The target was coatomer subunit zeta-3 from a grass (Poaceae), a component of the COPI vesicle coat; the sequence used may represent one domain. The site combined a largely hydrophobic C-terminal helix with a neighboring surface of nonpolar and charged side chains.

Target sequence: MESCPSVKNILVLDSEGKRVAVKYYSDDWPSLSSKQAFEKSVFAKTQKTSARTEAEIVMFDSYFVVYKFIQDLHFFVTGGDEENELILASVLQGFSEAIDYLLRNKVHRRAALENLDLIFLCLDEVVDGGIVLETDAKAILEKVSGHGLEGSGSLTEQKLSSALATAREHFARSIFS

Starting 70-residue minibinder: ESEFERELRRFAEELLELADEYGILDADLIFALFRSEIEELAEEYGDPDWEEAAEDFERLAEEYLERRRQ

Backbone model:
């Protein structure tokens, strides 16, 4: 446990730096505002680079952040400066490759938002409580499919989507009547 | 607190009750689902304050889920 590779966060932001899917595993960001500040900072430090052919690394505030861009999405894996950046890069590669496959090479905000349950299942297969579990994209995808990967979403999310649409309609009527 | 904020809080609580009914306990997934619903409303109604509303929901949902776990 003390020598296990660890991750402080994994972020998926869009090309405008807006959050798509994030998980934080460290007490370094105890509030939503601290998480948002980190997201803005990492986007600002990375948005002008060309991390499309190869992953890049930025180092600041004693963090290693490995990142890459696939189409419209920006993927980030953060560790402390004591971590082996090659392990962080392996997490990034496995996770981003799995997401690219799940979204059928349509790696943009709308596609991700339509598959959030699958994305979060992938996050949990890669890292648990900051501890790296799996970095091979094929293995990640196999474990996610064991949780009912059918079509573009889970059966639970499909039923919930209908109920959410009903709740949204009630809200809209309350505000925009 | 405005009427919009009151109604948004009611919607947030309804969404959280639905998530619980369906066995979804991952706070980060719940936040992402709510943000997606708010964005759909913003597209239909064109209100620029919808992004701030989504951020307010994430705060409320986090507080609600923490109380529920304890």
């Amino acid at each position: 446990m003390e020598s296990c590779p660890s991750v402080k966060n994994i972020l998926v932001l869009d090309s405008e730096g807006k959050r798509v899917a994030v998980k934080y595993y460290s007490d370094d960001w105890p509030s939503l505002s601290s998480k948002q500040a980190f997201e803005k900072s990492v986007f600002a430090k990375t948005q002008k680079t060309s991390a499309r052919t190869e992953a890049e690394i930025v180092m600041f505030d004693s963090y290693f952040v490995v990142y890459k861009f696939i189409q419209d999405l920006h993927f980030f894996v953060t560790g402390g400066d004591e971590e082996n950046e090659l392990i962080l890069a392996s997490v990034l590669q496995g996770f981003s490759e799995a997401i690219d496959y799940l979204l059928r090479n349509k790696v943009h905000r709308r596609a991700a938002l339509e598959n959030l349950d699958l994305i979060f299942l992938c996050l949990d297969e890669v890292v648990d409580g900051g501890i790296v579990l799996e970095t091979d994209a094929k293995a990640i995808l196999e474990k996610v499919s064991g949780h009912g990967l059918e079509g573009s979403g889970s059966l639970t999310e499909q039923k919930l989507s209908s109920a959410l649409a009903t709740a949204r309609e009630h809200f809209a009527r309350s505000i925009f009547s | 607190e405005s009427e919009f904020e009151r109604e948004l809080r009611r919607f947030a609580e309804e969404l959280l009750e639905l998530a619980d009914e369906y066995g979804i306990l991952d706070a980060d997934l719940i936040f992402a689902l709510f943000r997606s619903e708010i964005e759909e409303l913003a597209e239909e109604y064109g209100d620029p304050d919808w992004e701030e509303a989504a951020e307010d929901f994430e705060r409320l949902a986090e507080e609600y889920l923490e109380r529920r776990r304890q």

Initially, binder helix 1 lay along the target's C-terminal helix, from Thr156 to Ile175, while binder helix 2 reached across to target Leu116 and Phe120. All structures and binding outcomes here were predicted by a model, and none was measured experimentally. Each mutant was made from and compared with the baseline, the best design up to that point.

## Mutant 1

Phe31Glu raised computed binding and became the baseline. In binder helix 2, the phenylalanine had made no consistent target contact, whereas glutamate formed a salt bridge with target Arg19. This pairing probably outweighed the new proximity of binder Arg35 to the same positive charge.

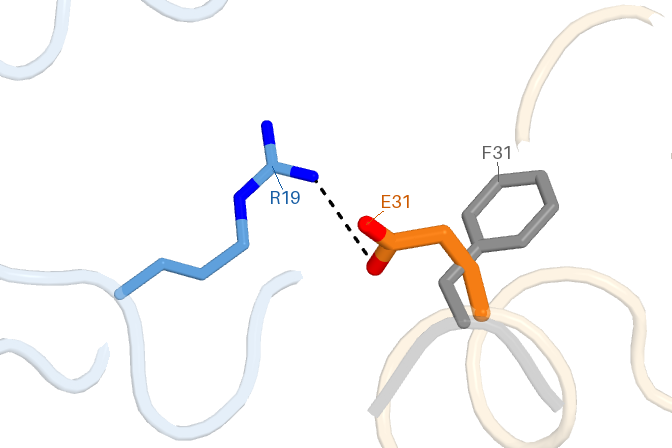
Phe31Glu beside target Arg19, with the old side chain gray, the new one orange and target residues blue. Dashes in these pictures mark polar contacts in a single prediction; the text goes by what most predictions agree on, which may be fewer bonds.

## Mutant 2

Glu7Gly left predicted binding essentially unchanged and was not retained. The helix 1 glutamate had rested against target Phe171, Ser174 and Ile175. Glycine only grazed this patch, and binder Phe4 lost contact with target Ile175, suggesting that these particular contacts contributed little.

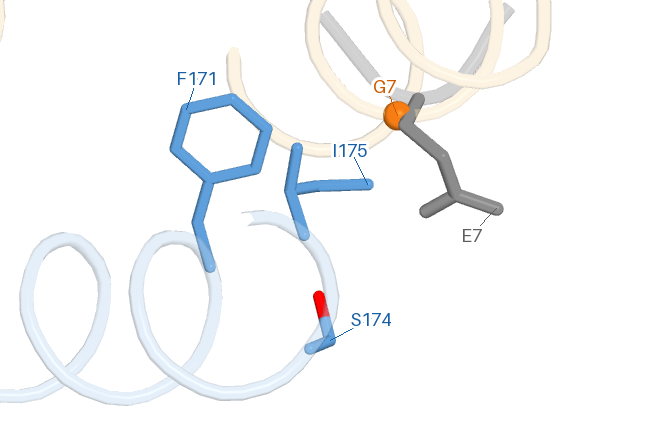
Glu7Gly with target Phe171, Ser174 and Ile175.

## Mutant 3

Arg35Lys was inferior by the score. Both side chains put a positive charge near target Arg19, so the likely repulsion remained. Binder Glu7 gained a hydrogen bond to target Ser174, and the contacts did not explain the decline.

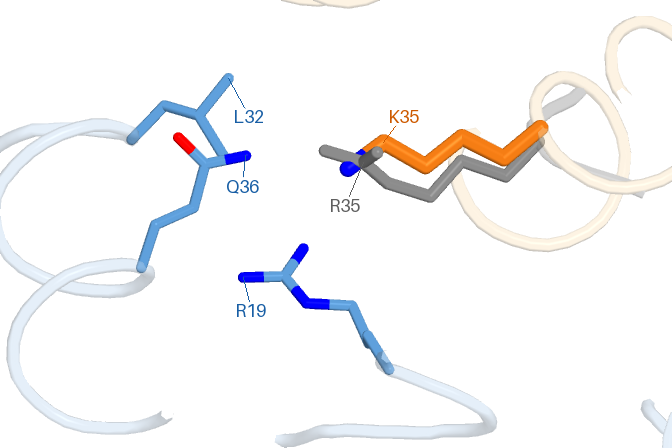
Arg35Lys with target Arg19, Leu32 and Gln36.

## Mutant 4

Ala32Gln was strongly disfavored by the calculation. The helix 2 alanine had fitted against target Leu116 and Phe120, and the mutant could not be placed reliably. The longer, polar side chain may have been hard to accommodate in this baseline.

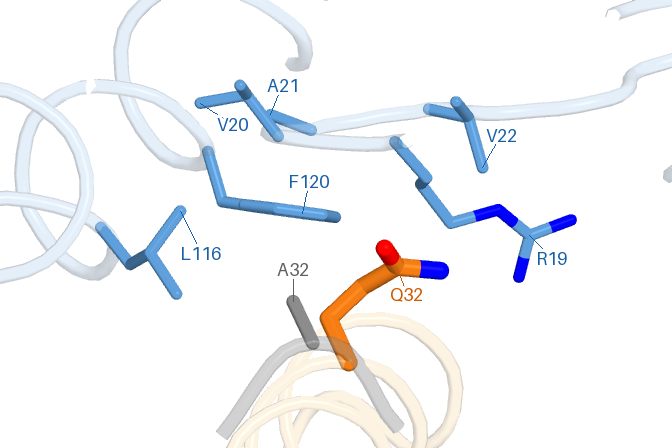
Ala32Gln with target residues including Leu116 and Phe120.

## Mutant 5

Leu8Ala/Arg35Leu was expected to be a stronger binder, and both edits were carried forward. Binder Leu35 replaced a like-charge pairing with packing against target Arg19 and Leu32, plausibly because leucine suits the aliphatic parts of both. In helix 1, Ala8 kept contact with target Phe171.

Binder Glu7 and Glu14 also gained hydrogen bonds to target Ser174 and His170, respectively, and binder Ile38 reached target Phe171, although some packing was lost elsewhere. Neither edit was tested alone.

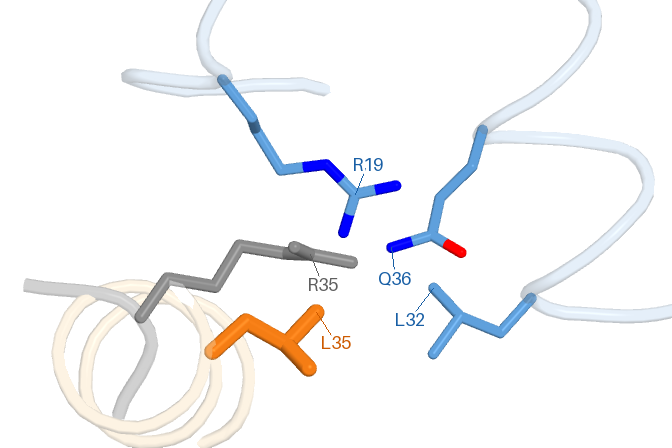
Arg35Leu with target Arg19, Leu32 and Gln36.

## Mutant 6

With Glu3Lys/Glu40Trp, computed binding fell sharply. Binder position 3, previously at the fringe of the interface, gained a hydrogen bond to the backbone of target Ser174. In helix 2, tryptophan gave up the salt bridge to target Arg109 and merely brushed target Arg110, a likely cost. Binder Tyr22 also lost its hydrogen bond to the backbone of target Lys159.

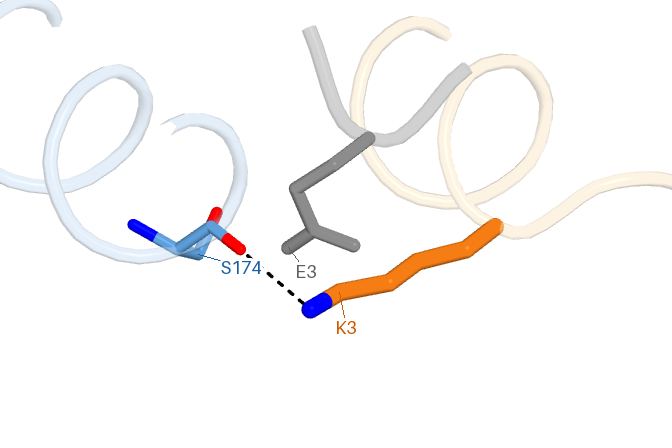
Glu3Lys with target Ser174, with the old binder superimposed on the new pose.

## Mutant 7

Ala8Lys/Ile38Val/Glu44His was far inferior by the score. Binder Ala8 and Ile38 had contacted target Phe171, and binder Glu44 had lain against target Phe176. A lysine charge beside these aromatic rings could be costly, but no dependable pose emerged and the edits could not be separated.

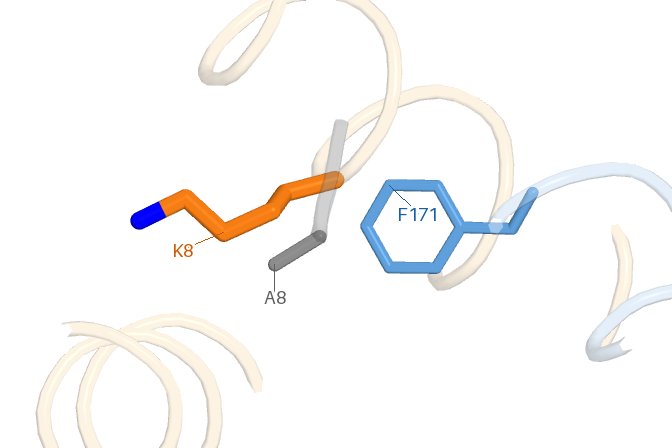
Ala8Lys with target Phe171.

## Mutant 8

Glu3Lys/Ser36Asn weakened predicted binding. Both positions had been largely disengaged; now binder Lys3 hydrogen-bonded to the target backbone at Ser174 and Ser177, and binder Asn36 met target Leu113. Further contacts formed elsewhere, while binder Ala8 parted from target Phe171. With mostly gains, the contacts offered no clear explanation.

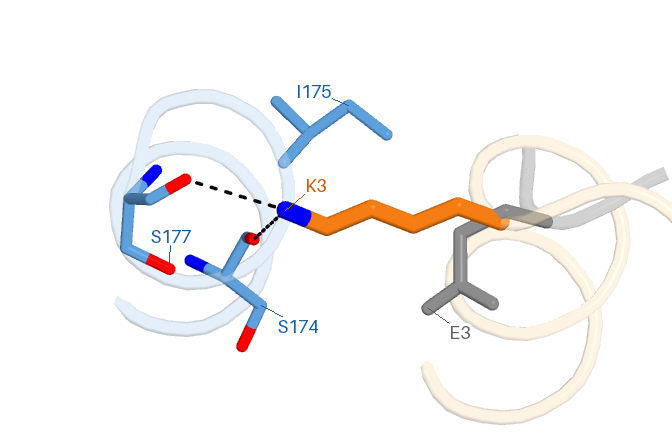
Glu3Lys with target Ser174, Ile175 and Ser177.

## Mutant 9

Asp28Ser/Leu29Arg was expected to be a much weaker binder, and its placement was uncertain. Early in helix 2, Asp28 had formed a salt bridge with target Lys23, while binder Leu29 had covered target Leu116, Asp117 and Phe120. Removing the acid, replacing the leucine, or both could have been responsible.

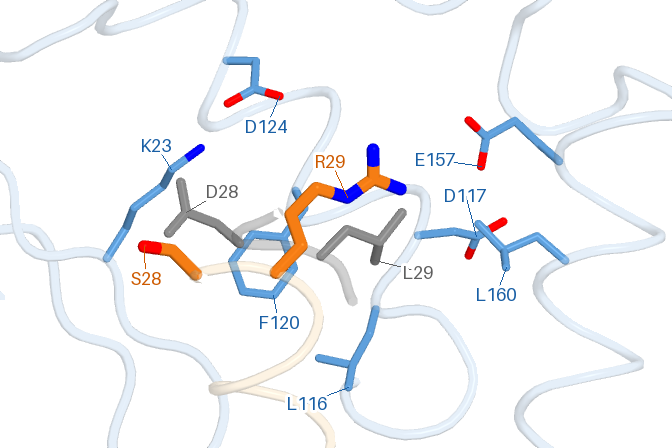
Asp28Ser/Leu29Arg with target residues including Lys23, Leu116, Asp117 and Phe120.

## Mutant 10

Glu3Met/Phe4Trp/Ala8Leu lowered computed binding substantially. In helix 1, Met3 settled against target Ile175, while binder Trp4 and Leu8 kept their predecessors' partners around target Phe171. However, binder Glu14, Ile38 and Glu44 lost their respective contacts with target His170, Phe171 and Phe176. The combined bulk may have shifted the fit against the target helix.

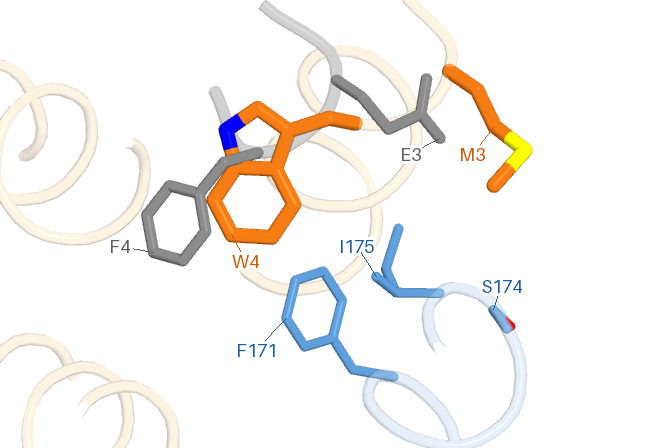
Glu3Met/Phe4Trp with target Phe171, Ser174 and Ile175.

## Mutant 11

Tyr22Ile/Glu51Val was disfavored by the calculation. At the end of helix 1, isoleucine still lay against target Lys159 and Leu160 but lacked tyrosine's hydrogen bond to the Lys159 backbone. Position 51, in binder helix 3, stayed peripheral. The lost bond may have contributed, although nearby packing also rearranged.

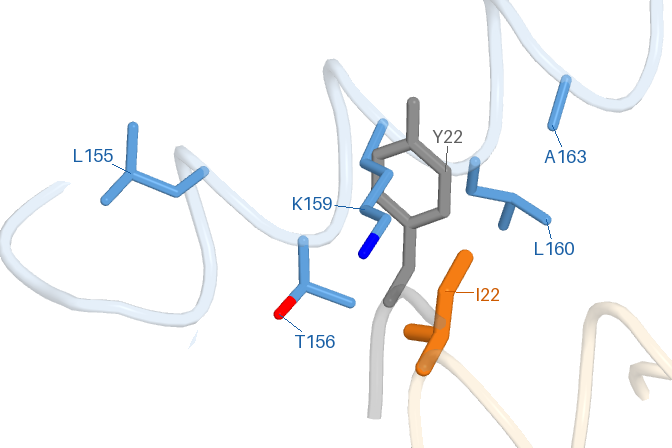
Tyr22Ile with target residues including Thr156, Lys159 and Leu160.

## Mutant 12

For Leu35Phe/Trp50Ser, predicted binding was much weaker. Phenylalanine kept leucine's contact with target Leu32 but not with target Arg19, and binder Glu14 and Glu44 lost contacts on the target's C-terminal helix. Binder loop residue Trp50 had only skimmed target Gln36, and serine made no lasting contact, so any cost there may have arisen within the binder's own fold.

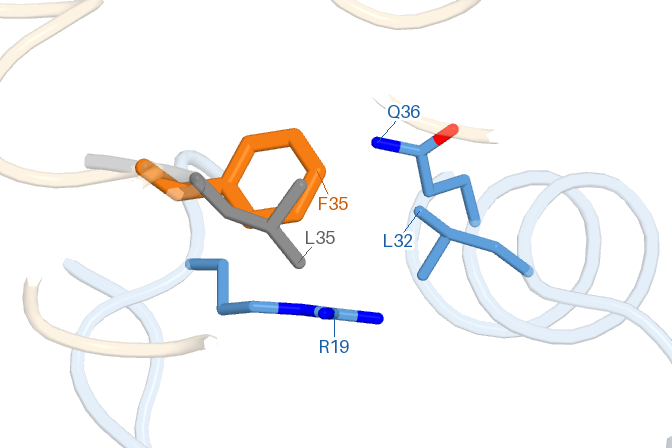
Leu35Phe with target Arg19, Leu32 and Gln36.

## Mutant 13

Leu15Tyr/Glu40Ala was markedly inferior by the score. In helix 1, tyrosine engaged target Leu160 and Leu164, where leucine had scarcely reached the latter. Alanine, however, abolished the salt bridge from position 40 to target Arg109, and binder Glu7, Glu14 and Tyr22 lost their hydrogen bonds. A new bridge from binder Glu39 to that arginine apparently did not compensate.

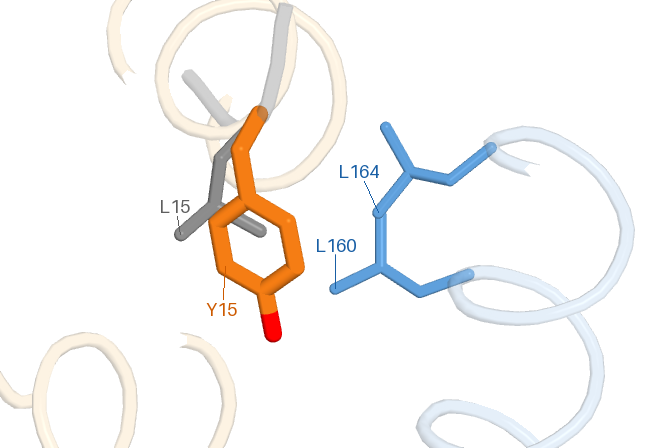
Leu15Tyr with target Leu160 and Leu164.

## Mutant 14

Glu40Trp alone sent computed binding steeply down, leaving no reliable pose. This edit was therefore sufficient for a large loss, probably because a bulky, neutral ring could not replace the acid paired with target Arg109.

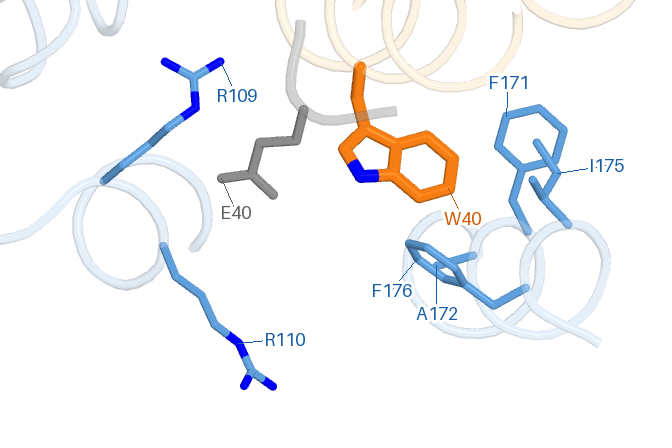
Glu40Trp with target residues including Arg109 and Arg110.

## Mutant 15

Leu18Ile/Leu29Arg/Ala54Leu was far superior by the score, and all three edits entered the baseline. In helix 1, Ile18 preserved contact with target Ala163 and Leu164, while Leu54 in helix 3 remained marginal to the interface. Binder Arg29 kept only target Phe120 among leucine's former partners.

Nearby, binder Asp28 left target Phe120, met target Val22 and hydrogen-bonded to the backbone of target Tyr24, and binder Ile24 reached target Leu160. This rearrangement may have driven the gain despite the loss of binder Tyr22's hydrogen bond, but no single edit could be credited. In contrast to mutant 9, Arg29 was here accompanied by Asp28.

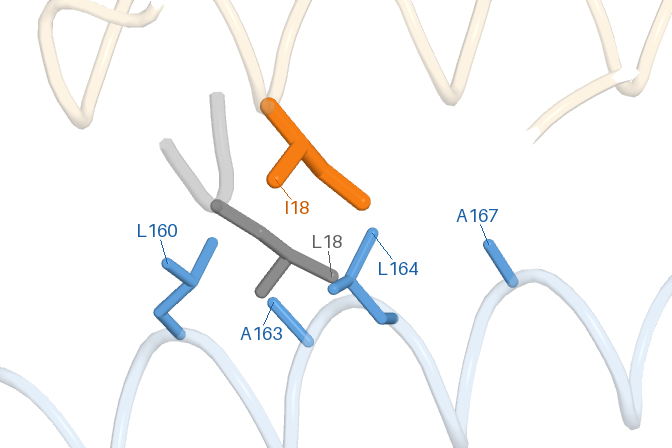
Leu18Ile with target Leu160, Ala163, Leu164 and Ala167.

## Mutant 16

Ala32Gln, repeated on the new baseline, made little difference to predicted binding and was not kept. Alanine had touched target Phe120; glutamine instead contacted target Leu116 and hydrogen-bonded to the target backbone at Arg19 and Val20. Those bonds may only have repaid the cost of burying an amide. The contrast with mutant 4 indicated that tolerance depended on the surrounding sequence.

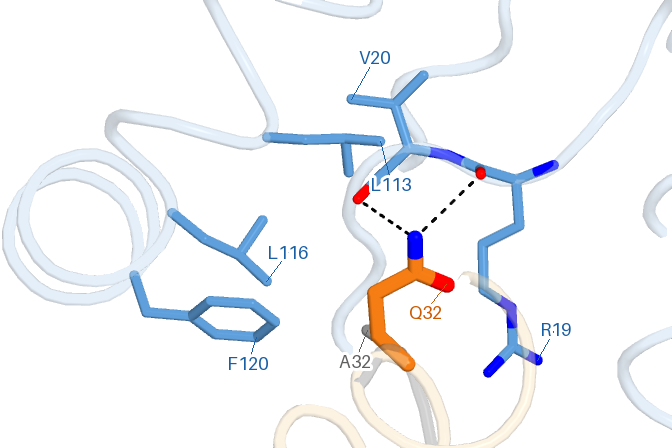
Ala32Gln with target Arg19, Val20, Leu113, Leu116 and Phe120.

## Mutant 17

Glu3Lys/Asp28Ser/Glu40Trp was heavily disfavored by the calculation and gave no trustworthy pose. Binder Glu3 had been peripheral, but binder Asp28 had formed a salt bridge with target Lys35, as had binder Glu40 with target Arg109 and Arg168. Losing these two acids was the likeliest cause.

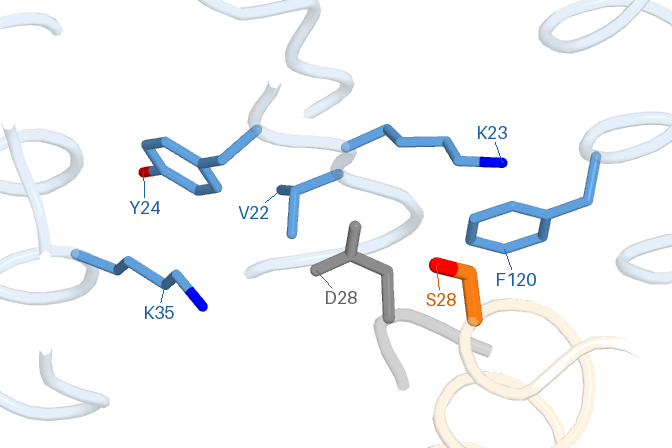
Asp28Ser with target Val22, Lys23, Tyr24, Lys35 and Phe120.

## Final design and target preferences

Mutant 15 was the best design, with much stronger predicted binding than the start and a confidently modelled interface. It carried Leu8Ala/Leu18Ile/Leu29Arg/Phe31Glu/Arg35Leu/Ala54Leu.

Final sequence: ESEFEREARRFAEELLEIADEYGILDADRIEALFLSEIEELAEEYGDPDWEEALEDFERLAEEYLERRRQ

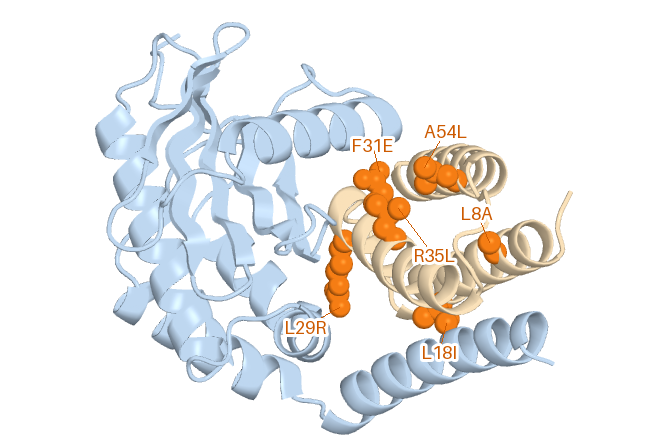
The final complex, with the target pale blue, the binder pale orange and side chains that differ from the start as orange spheres.

The predictions favored a close hydrophobic fit along the target's C-terminal helix. Binder Phe4, Ala8, Phe11, Ile38 and Leu41 surrounded target Phe171, while binder Ile18, Tyr22, Ile24 and Leu33 covered the region of target Leu160 and Leu164.

Opposite the target's basic residues, they favored acids: binder Glu31 facing target Arg19 and Lys35, binder Asp28 facing target Lys35, and binder Glu40 facing target Arg109 and Arg168. Single edits supported positions 31 and 40 most directly. At binder position 35, designs with leucine fared better than those with a positive charge or phenylalanine.

The predictions argued against replacing binder Asp28 or Glu40 and against enlarging positions 3, 4 and 8 together. Alanine was the safer choice at position 32, and extra contacts alone did not reliably raise computed binding.